# Swapping residues in a minibinder against sesame acyl-coenzyme A thioesterase 13

The target is acyl-coenzyme A thioesterase 13 from Sesamum.

Target sequence: MEKAREFLEKGAAGDGAARVSRLTFPPHKPHRESSFYEYFILRGVRVDRVQPGSISLSFRVPPRLTDGEGNLARGAIASLIDEIGAAVINEGSQPMDVSVDMSISYISAAKMNDELEITSRCLGRVGRYFGTTVLIQNKTTGEVVAEGRHSLFRVPASKM

Starting binder: SEVERVRVRGRFALRLLLRRIRDPREFLAEVRRFRRRFRRVIRRLRRRVRGSSDYRELERVARVVEDMLDFLIDKVAEFLRENR

Co-folded model of the target and the binder:
């Protein structure tokens, strides 16, 4: 629970350039540094709710994630699903959870400055494999922007 | 099969790469290198699965990865120009 929120907060905060909203929960005291990828994708995310196997986020589409037409880029959608699906199963352990498969349905466009609601759920676990979903909706209209299925494998610590 | 191998290897290796790099210049260089390797693998596999059901699955997997890589390269390069 706390670890998923902390993961998102740490990524969203980034290296000194980030001014992302903080969660009301006290952050864990992790020793890990955020990668550039986590910062670049998650900066600006606001965590609305965290529960076991379920998270809800708010996110205004920033210019850095848009294509040349001002739409949230497909690659940005995939990156959000990648990071947020991983966050919903994050337990703060050192082994990284890595993507096994990702399947995305792109339903409608999201424009720069649109306010999004992003929800993710853990669907289940078999051994070291986790199944997750991520749903991206326009928060104002309720229109679905994209839905992703994201399965992950928890890498054993011995491989680090 | 080959498609499943691409799926696992592509996503597995890419996520490890993406999450280990703190420096944005190094990030861009590594993502560009990964895209070159990925494109070579995908071209070879396309030839091997042409005309089969694996072709559709290969294209689906490859498109997601290429969309991510193209986006990251484009927008991170822009980010670096704006934040010299």
């Amino acid at each position: 629970m706390e670890k998923a929120r902390e993961f998102l907060e740490k990524g969203a905060a980034g290296d000194g350039a980030a001014r992302v909203s903080r969660l009301t929960f006290p952050p864990h005291k992790p020793h890990r540094e955020s990668s550039f990828y986590e910062y670049f994708i998650l900066r600006g995310v606001r965590v609305d709710r965290v529960q076991p196997g379920s998270i809800s986020l708010s996110f205004r589409v920033p210019p850095r994630l848009t294509d040349g037409e001002g739409n949230l880029a497909r690659g940005a959608i995939a990156s959000l699903i990648d990071e947020i699906g991983a966050a919903v199963i994050n337990e703060g352990s050192q082994p990284m959870d890595v993507s096994v498969d990702m399947s995305i349905s792109y339903i409608s466009a999201a424009k720069m400055n649109d306010e999004l609601e992003i929800t993710s759920r853990c669907l289940g676990r078999v051994g070291r494999y986790f199944g997750t979903t991520v749903l991206i909706q326009n928060k104002t209209t309720g229109e679905v922007v994209a839905e992703g299925r994201h399965s992950l494998f928890r890498v054993p610590a011995s491989k680090m | 099969s080959e498609v499943e191998r691409v799926r696992v290897r592509g996503r597995f290796a890419l996520r490890l790469l993406l999450r280990r790099i703190r420096d944005p210049r190094e990030f861009l260089a590594e993502v560009r290198r990964f895209r070159r390797r990925f494109r070579r693998v995908i071209r070879r596999l396309r030839r091997r699965v042409r005309g089969s059901s694996d072709y559709r699955e290969l294209e689906r997997v490859a498109r997601v990865v290429e969309d991510m890589l193209d986006f990251l390269i484009d927008k991170v390069a822009e980010f670096l120009r704006e934040n010299r």

All structures and binding effects described here are computed, not measured.

## Step 1: arginine 11 to asparagine, aspartate 67 to tyrosine

Predicted affinity is essentially unchanged, and the starting design stays. On the binder's first helix, Arg11 lies against the target's Ser99, Asp101 and Met102, hydrogen bonding to the Met102 backbone. The shorter asparagine reaches only Ser99. On the third helix, Tyr67 adds a hydrogen bond to the target's Arg74 and contact with Tyr106, so gain and loss may cancel.

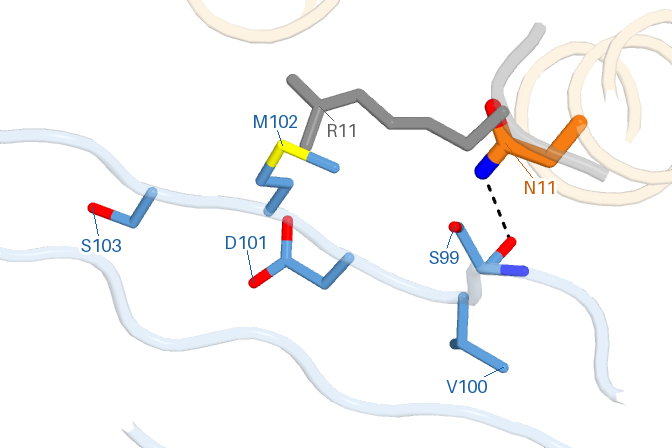
Arginine 11 to asparagine beside target residues Ser99 to Ser103, with the old side chain gray, the new one orange and the target blue. Dashes in these pictures mark polar contacts in a single prediction; some don't hold up in repeat predictions, and the text doesn't count them.

## Step 2: arginine 7 to leucine, valine 64 to isoleucine, phenylalanine 79 to tryptophan

Predicted affinity increases, making this the best design so far. Leu7, on the first helix, gives up a salt bridge to the target's Asp101. On the third helix, Ile64 settles against the target's Met102 and Ile104, which valine only grazes, and Trp79 offers a broader ring to Phe36 and Phe40. The binder also shifts, and its Arg60 gains a hydrogen bond to the Met102 backbone. Fuller hydrophobic packing plausibly helps, though no swap can be credited alone. All three carry forward.

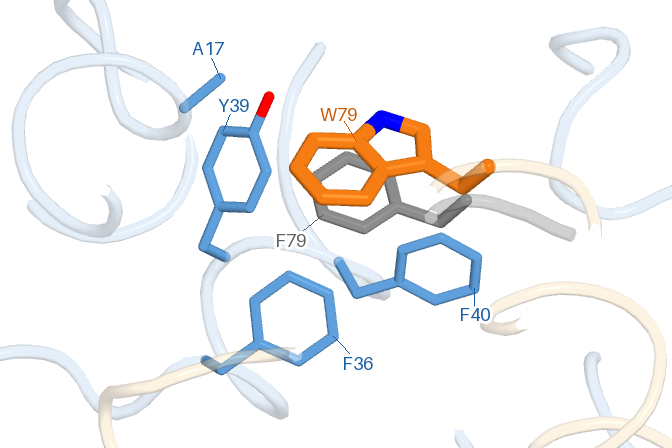
Phenylalanine 79 to tryptophan, with the target's Phe36, Tyr39 and Phe40.

## Step 3: proline 24 to tyrosine, arginine 60 to isoleucine

This pair scores far below the best design so far and is dropped. Tyr24, on the second helix, touches the target's Phe36 as proline does. Ile60, however, loses both the salt bridge to the target's Asp101 and the hydrogen bond to the Met102 backbone. That lost anchor is a likely cause, although removing a rigid proline could also matter.

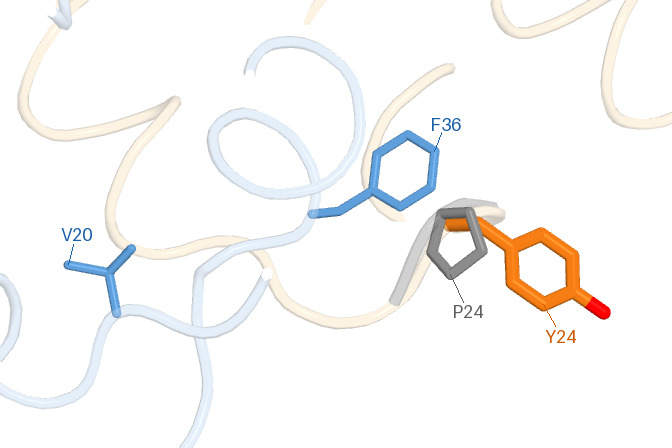
Proline 24 to tyrosine, with the target's Val20 and Phe36.

## Step 4: arginine 22 to isoleucine, valine 76 to phenylalanine

Predicted affinity decreases sharply, so neither swap stays. In the loop after the first helix, Ile22 cannot keep arginine's salt bridge to the target's Glu33. On the third helix, Val76 touches the target's Phe36 and Phe40, but phenylalanine keeps only Phe36. The binder's Pro24 and Trp79 also lose contacts on this patch, suggesting that the ring crowds it.

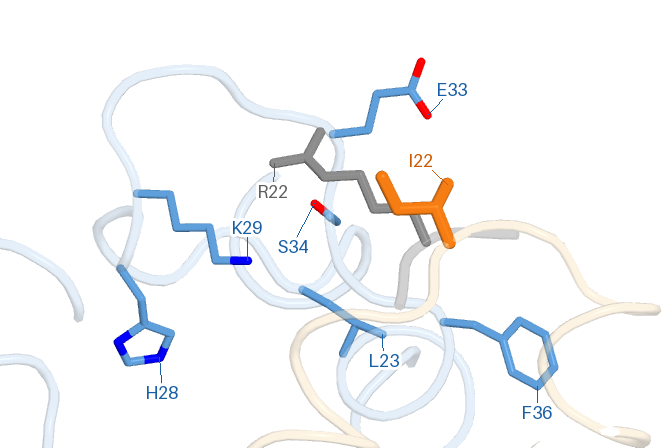
Arginine 22 to isoleucine, with the target's Leu23, Glu33, Ser34 and Phe36.

## Step 5: glutamate 26 to lysine, lysine 75 to phenylalanine

The variant scores below the best design so far and is set aside. Position 26, on the second helix, has no lasting target contact either way. On the third helix, Lys75 lies against the target's Phe40 and Arg64 and hydrogen bonds to the Thr66 backbone. Phenylalanine spreads over more of that loop but cannot donate the bond, and the extra packing apparently does not compensate.

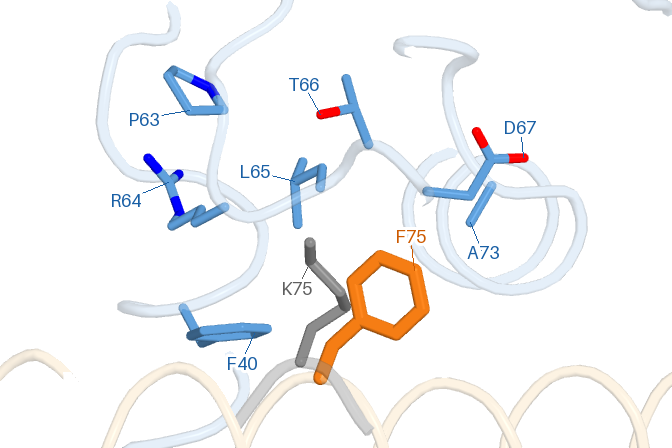
Lysine 75 to phenylalanine, with the target's Phe40, Arg64, Leu65 and Thr66.

## Step 6: leucine 18 to asparagine, isoleucine 21 to threonine, lysine 75 to glutamine

Predicted affinity decreases, and the swaps are discarded. On the first helix, Asn18 loses leucine's packing against the target's Tyr37 and its backbone bond to Ser35. Thr21, in the loop, preserves the backbone pairing with the target's Phe36. Gln75 retains only Phe40, so the bond to Thr66 disappears again. Either loss could contribute.

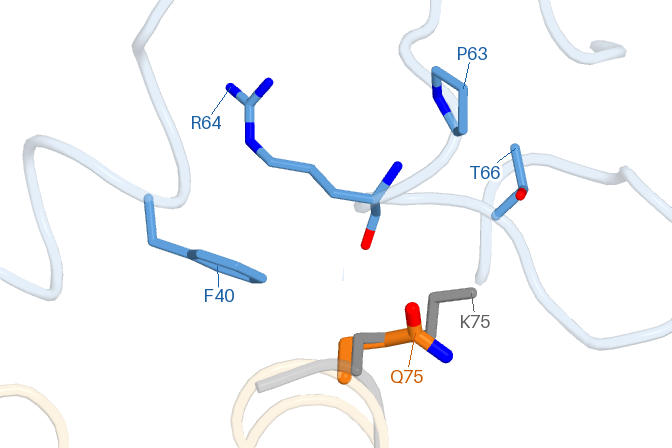
Lysine 75 to glutamine, with the target's Phe40, Arg64 and Thr66.

## Step 7: leucine 18 to alanine, methionine 68 to glycine

A large decrease in predicted affinity rules out this pair. Ala18 keeps leucine's partners with less hydrophobic surface. Gly68 loses methionine's contact with the target's Ala78 and may loosen the third helix. The binder's Arg11, Arg15 and Arg19 each lose an interaction too, suggesting that the missing bulk unsettles the wider interface.

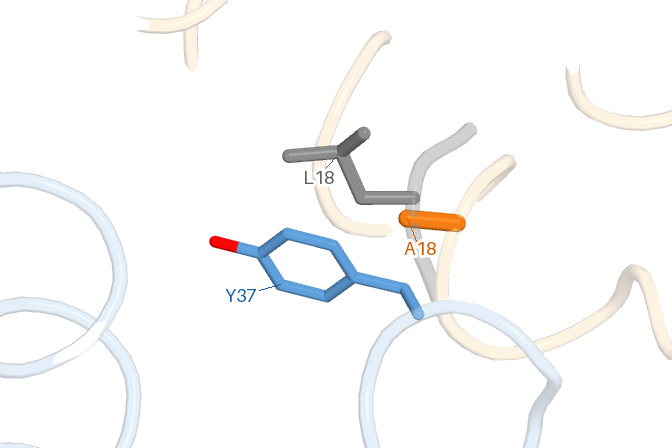
Leucine 18 to alanine, with the target's Tyr37.

## Step 8: arginine 22 to isoleucine, methionine 68 to glutamate

This design scores below the best design so far and is not kept. Ile22 trades the salt bridge with the target's Glu33 for contact with His28. Glu68 hydrogen bonds to the target's Tyr37 and Ser79 but brings negative charge close to Asp82. Repulsion may outweigh those new bonds.

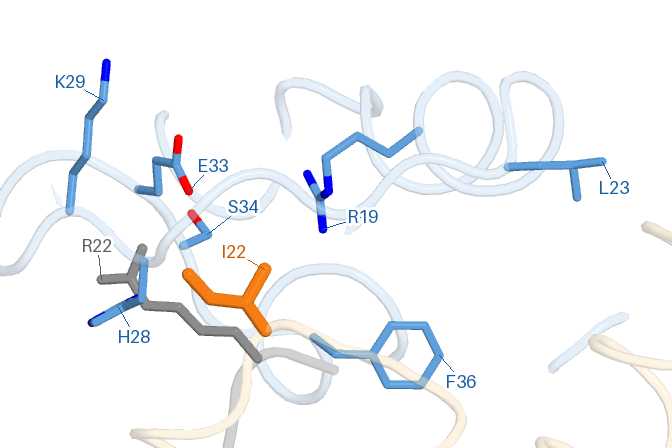
Arginine 22 to isoleucine, with the target's Leu23, His28 and Glu33.

## Step 9: arginine 11 to phenylalanine, arginine 63 to lysine

Predicted affinity holds level, and the best design so far stands. Phe11 still touches the target's Ser99 but lacks arginine's hydrogen bond, which in this pose goes to the Val100 backbone. That bond appears dispensable. On the third helix, Lys63 leaves a positive charge near the target's Arg74, just as arginine does.

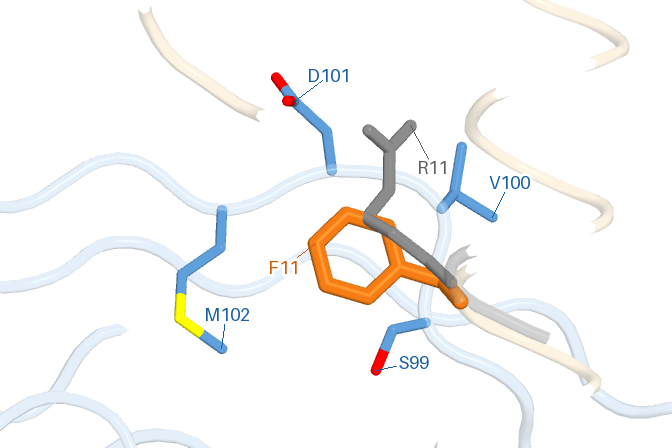
Arginine 11 to phenylalanine, with target residues Ser99 to Met102.

## Step 10: glutamate 26 to glutamine, phenylalanine 71 to isoleucine

Here predicted affinity decreases, and both swaps are left behind. Position 26 remains away from the target. Phe71, on the third helix, nestles among the target's Ile41, Leu65, Ala73, Gly75 and Ala76, whereas isoleucine reaches only Ala73 and Gly75. The smaller side chain probably underfills this hydrophobic site.

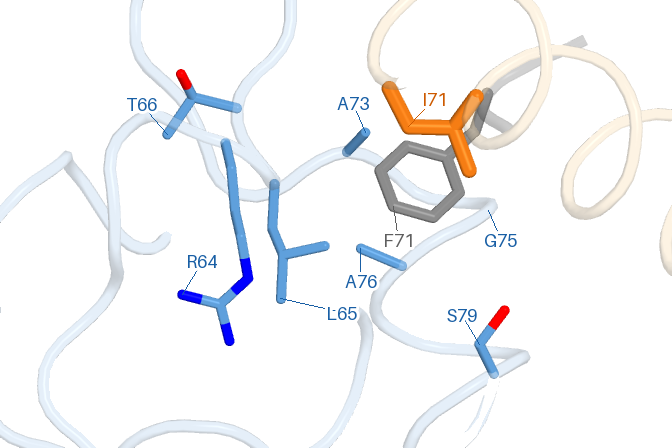
Phenylalanine 71 to isoleucine, with the target's Leu65, Ala73, Gly75 and Ala76.

## Step 11: arginine 11 to tyrosine, valine 76 to threonine, tryptophan 79 to tyrosine

The result scores level with the best design so far, which stays. Tyr11 replaces a hydrogen bond with packing along the target's Ser99 and Val100. Thr76 loses the target's Phe40, but Tyr79 still covers both Phe36 and Phe40. The patch seems to accept a valine-sized residue beside a different aromatic ring.

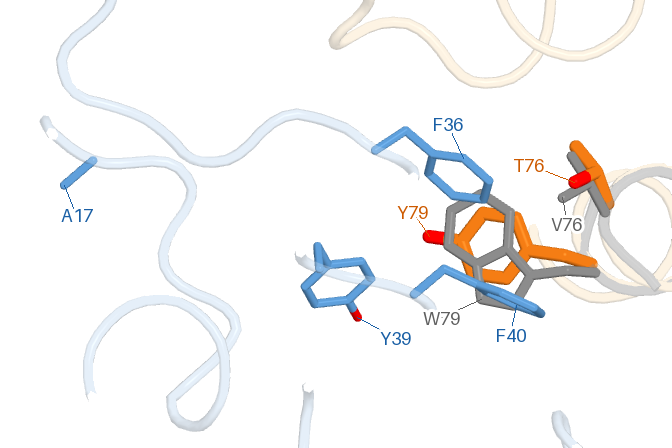
Tryptophan 79 to tyrosine and valine 76 to threonine, with the target's Phe36, Tyr39 and Phe40.

## Step 12: valine 8 to isoleucine, glutamate 26 to valine

Predicted affinity barely moves, and neither swap is adopted. Position 8, on the first helix, only brushes the target's strand around Val100, and Val26 makes no lasting contact. Tolerance at 26 makes positions 75 and 71 the likelier causes in steps 5 and 10.

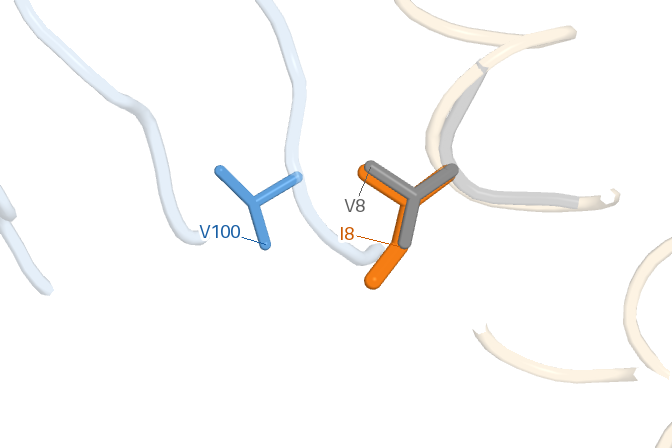
Valine 8 to isoleucine near the target's Val100, with the old binder laid onto the new pose.

## Step 13: phenylalanine 12 to arginine, arginine 19 to histidine

This pair scores above the best design so far and takes its place. Both swaps lie on the first helix. Arg12 rests on the target's Val98, as phenylalanine does. His19 gives up salt bridges to the target's Glu38 and Glu83, instead fitting against both, along with Tyr37 and Met96, and hydrogen bonding to Glu83. The binder's Arg11, Arg15 and Leu16 also gain contacts. A compact ring may seat the helix better, though the swaps are not tested separately.

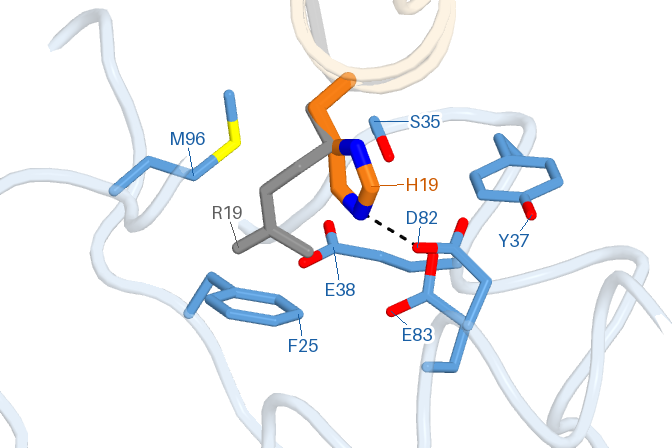
Arginine 19 to histidine, with the target's Tyr37, Glu38, Glu83 and Met96.

## Step 14: leucine 16 to histidine, arginine 22 to asparagine

Predicted affinity stays about the same, so the step 13 design remains. His16 largely loses leucine's first-helix packing against the target's Met96 and Val98. Arg22 now rests only on the target's His28; asparagine keeps that contact, touches Pro27 and hydrogen bonds to the Pro26 backbone, possibly offsetting the loss.

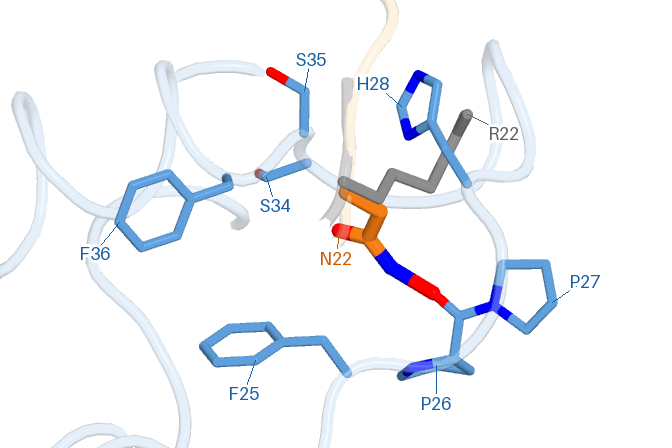
Arginine 22 to asparagine, with the target's Pro26, Pro27 and His28.

## Step 15: arginine 11 to threonine, arginine 22 to glutamine

The variant scores on a par with the best design so far and is not adopted. Thr11 forfeits the hydrogen bond to the target's Val100 and a salt bridge with Asp101, while Gln22 leaves His28 and skims the stretch from Glu33 to Phe36. Neither arginine appears essential in this design.

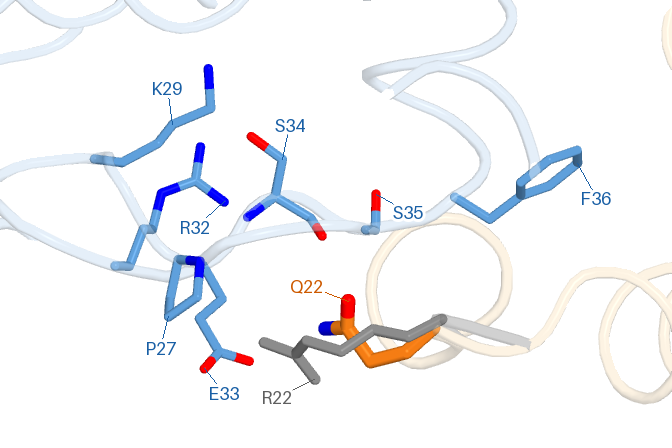
Arginine 22 to glutamine, with target residues Glu33 to Phe36.

## Step 16: arginine 22 to lysine, phenylalanine 27 to tyrosine, aspartate 67 to threonine

Predicted affinity decreases, and the swaps are dropped. Lys22 trades the target's His28 for a salt bridge with Glu33. Tyr27, on the second helix, still meets the target's Phe36 and Tyr37, and Thr67 still meets Arg74. These contacts do not explain the decline, though losing a negative charge near Arg74 might contribute.

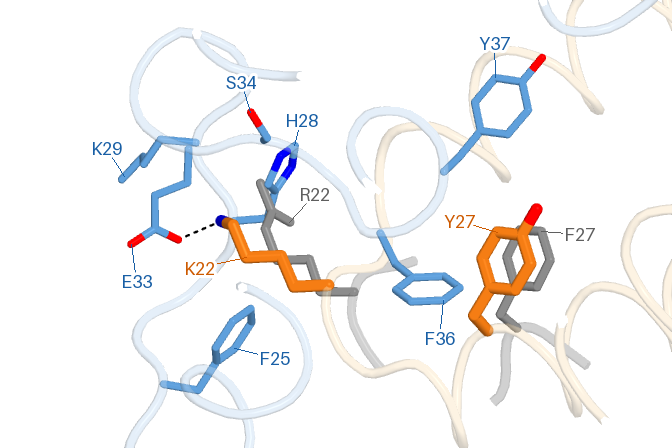
Arginine 22 to lysine and phenylalanine 27 to tyrosine, with the target's His28, Glu33, Phe36 and Tyr37.

## The final design

The best design overall comes from step 13. It carries Leu7, Arg12, His19, Ile64 and Trp79, scores above the starting binder and has a confidently predicted interface.

Final binder: SEVERVLVRGRRALRLLLHRIRDPREFLAEVRRFRRRFRRVIRRLRRRVRGSSDYRELERVARIVEDMLDFLIDKVAEWLRENR

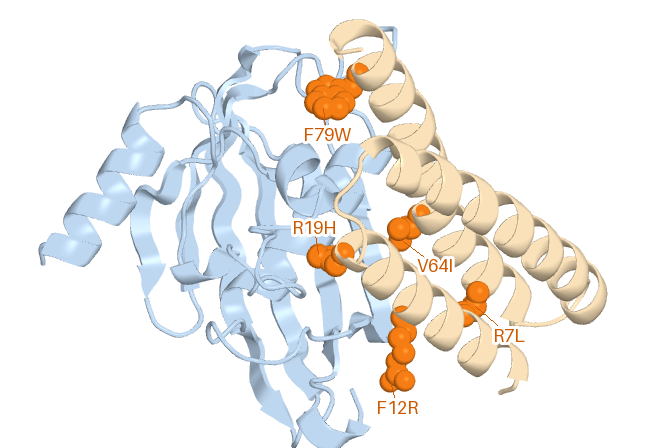
The whole final complex, with the target pale blue, the binder pale orange and side chains that differ from the start as orange spheres.

## What this target wants from a binder

The predictions favor well-fitted hydrophobic side chains over the target's Phe36, Tyr37 and Phe40: leucine at binder position 18, aromatic rings at 27 and 79, and a small residue at 76. They also favor phenylalanine at 71 near the target's Leu65, methionine at 68 against Ala78, and isoleucine at 64 against Met102 and Ile104.

The favored polar anchors are the binder's Arg60 at the target's Asp101 and Met102, Lys75 at the Thr66 backbone, and His19 at Glu83. The binder's Arg15, never swapped, holds the target's Asp82 and Asp97. Binder position 11 is permissive, and 22 accepts asparagine or glutamine, although variants with isoleucine or lysine there score lower.

Because the swaps come in groups, each preference is an inference. Even so, the predictions argue against shrinking binder positions 18, 68 or 71, crowding 76, removing the hydrogen bond donors at 60 and 75, or placing an acid beside the target's Asp82.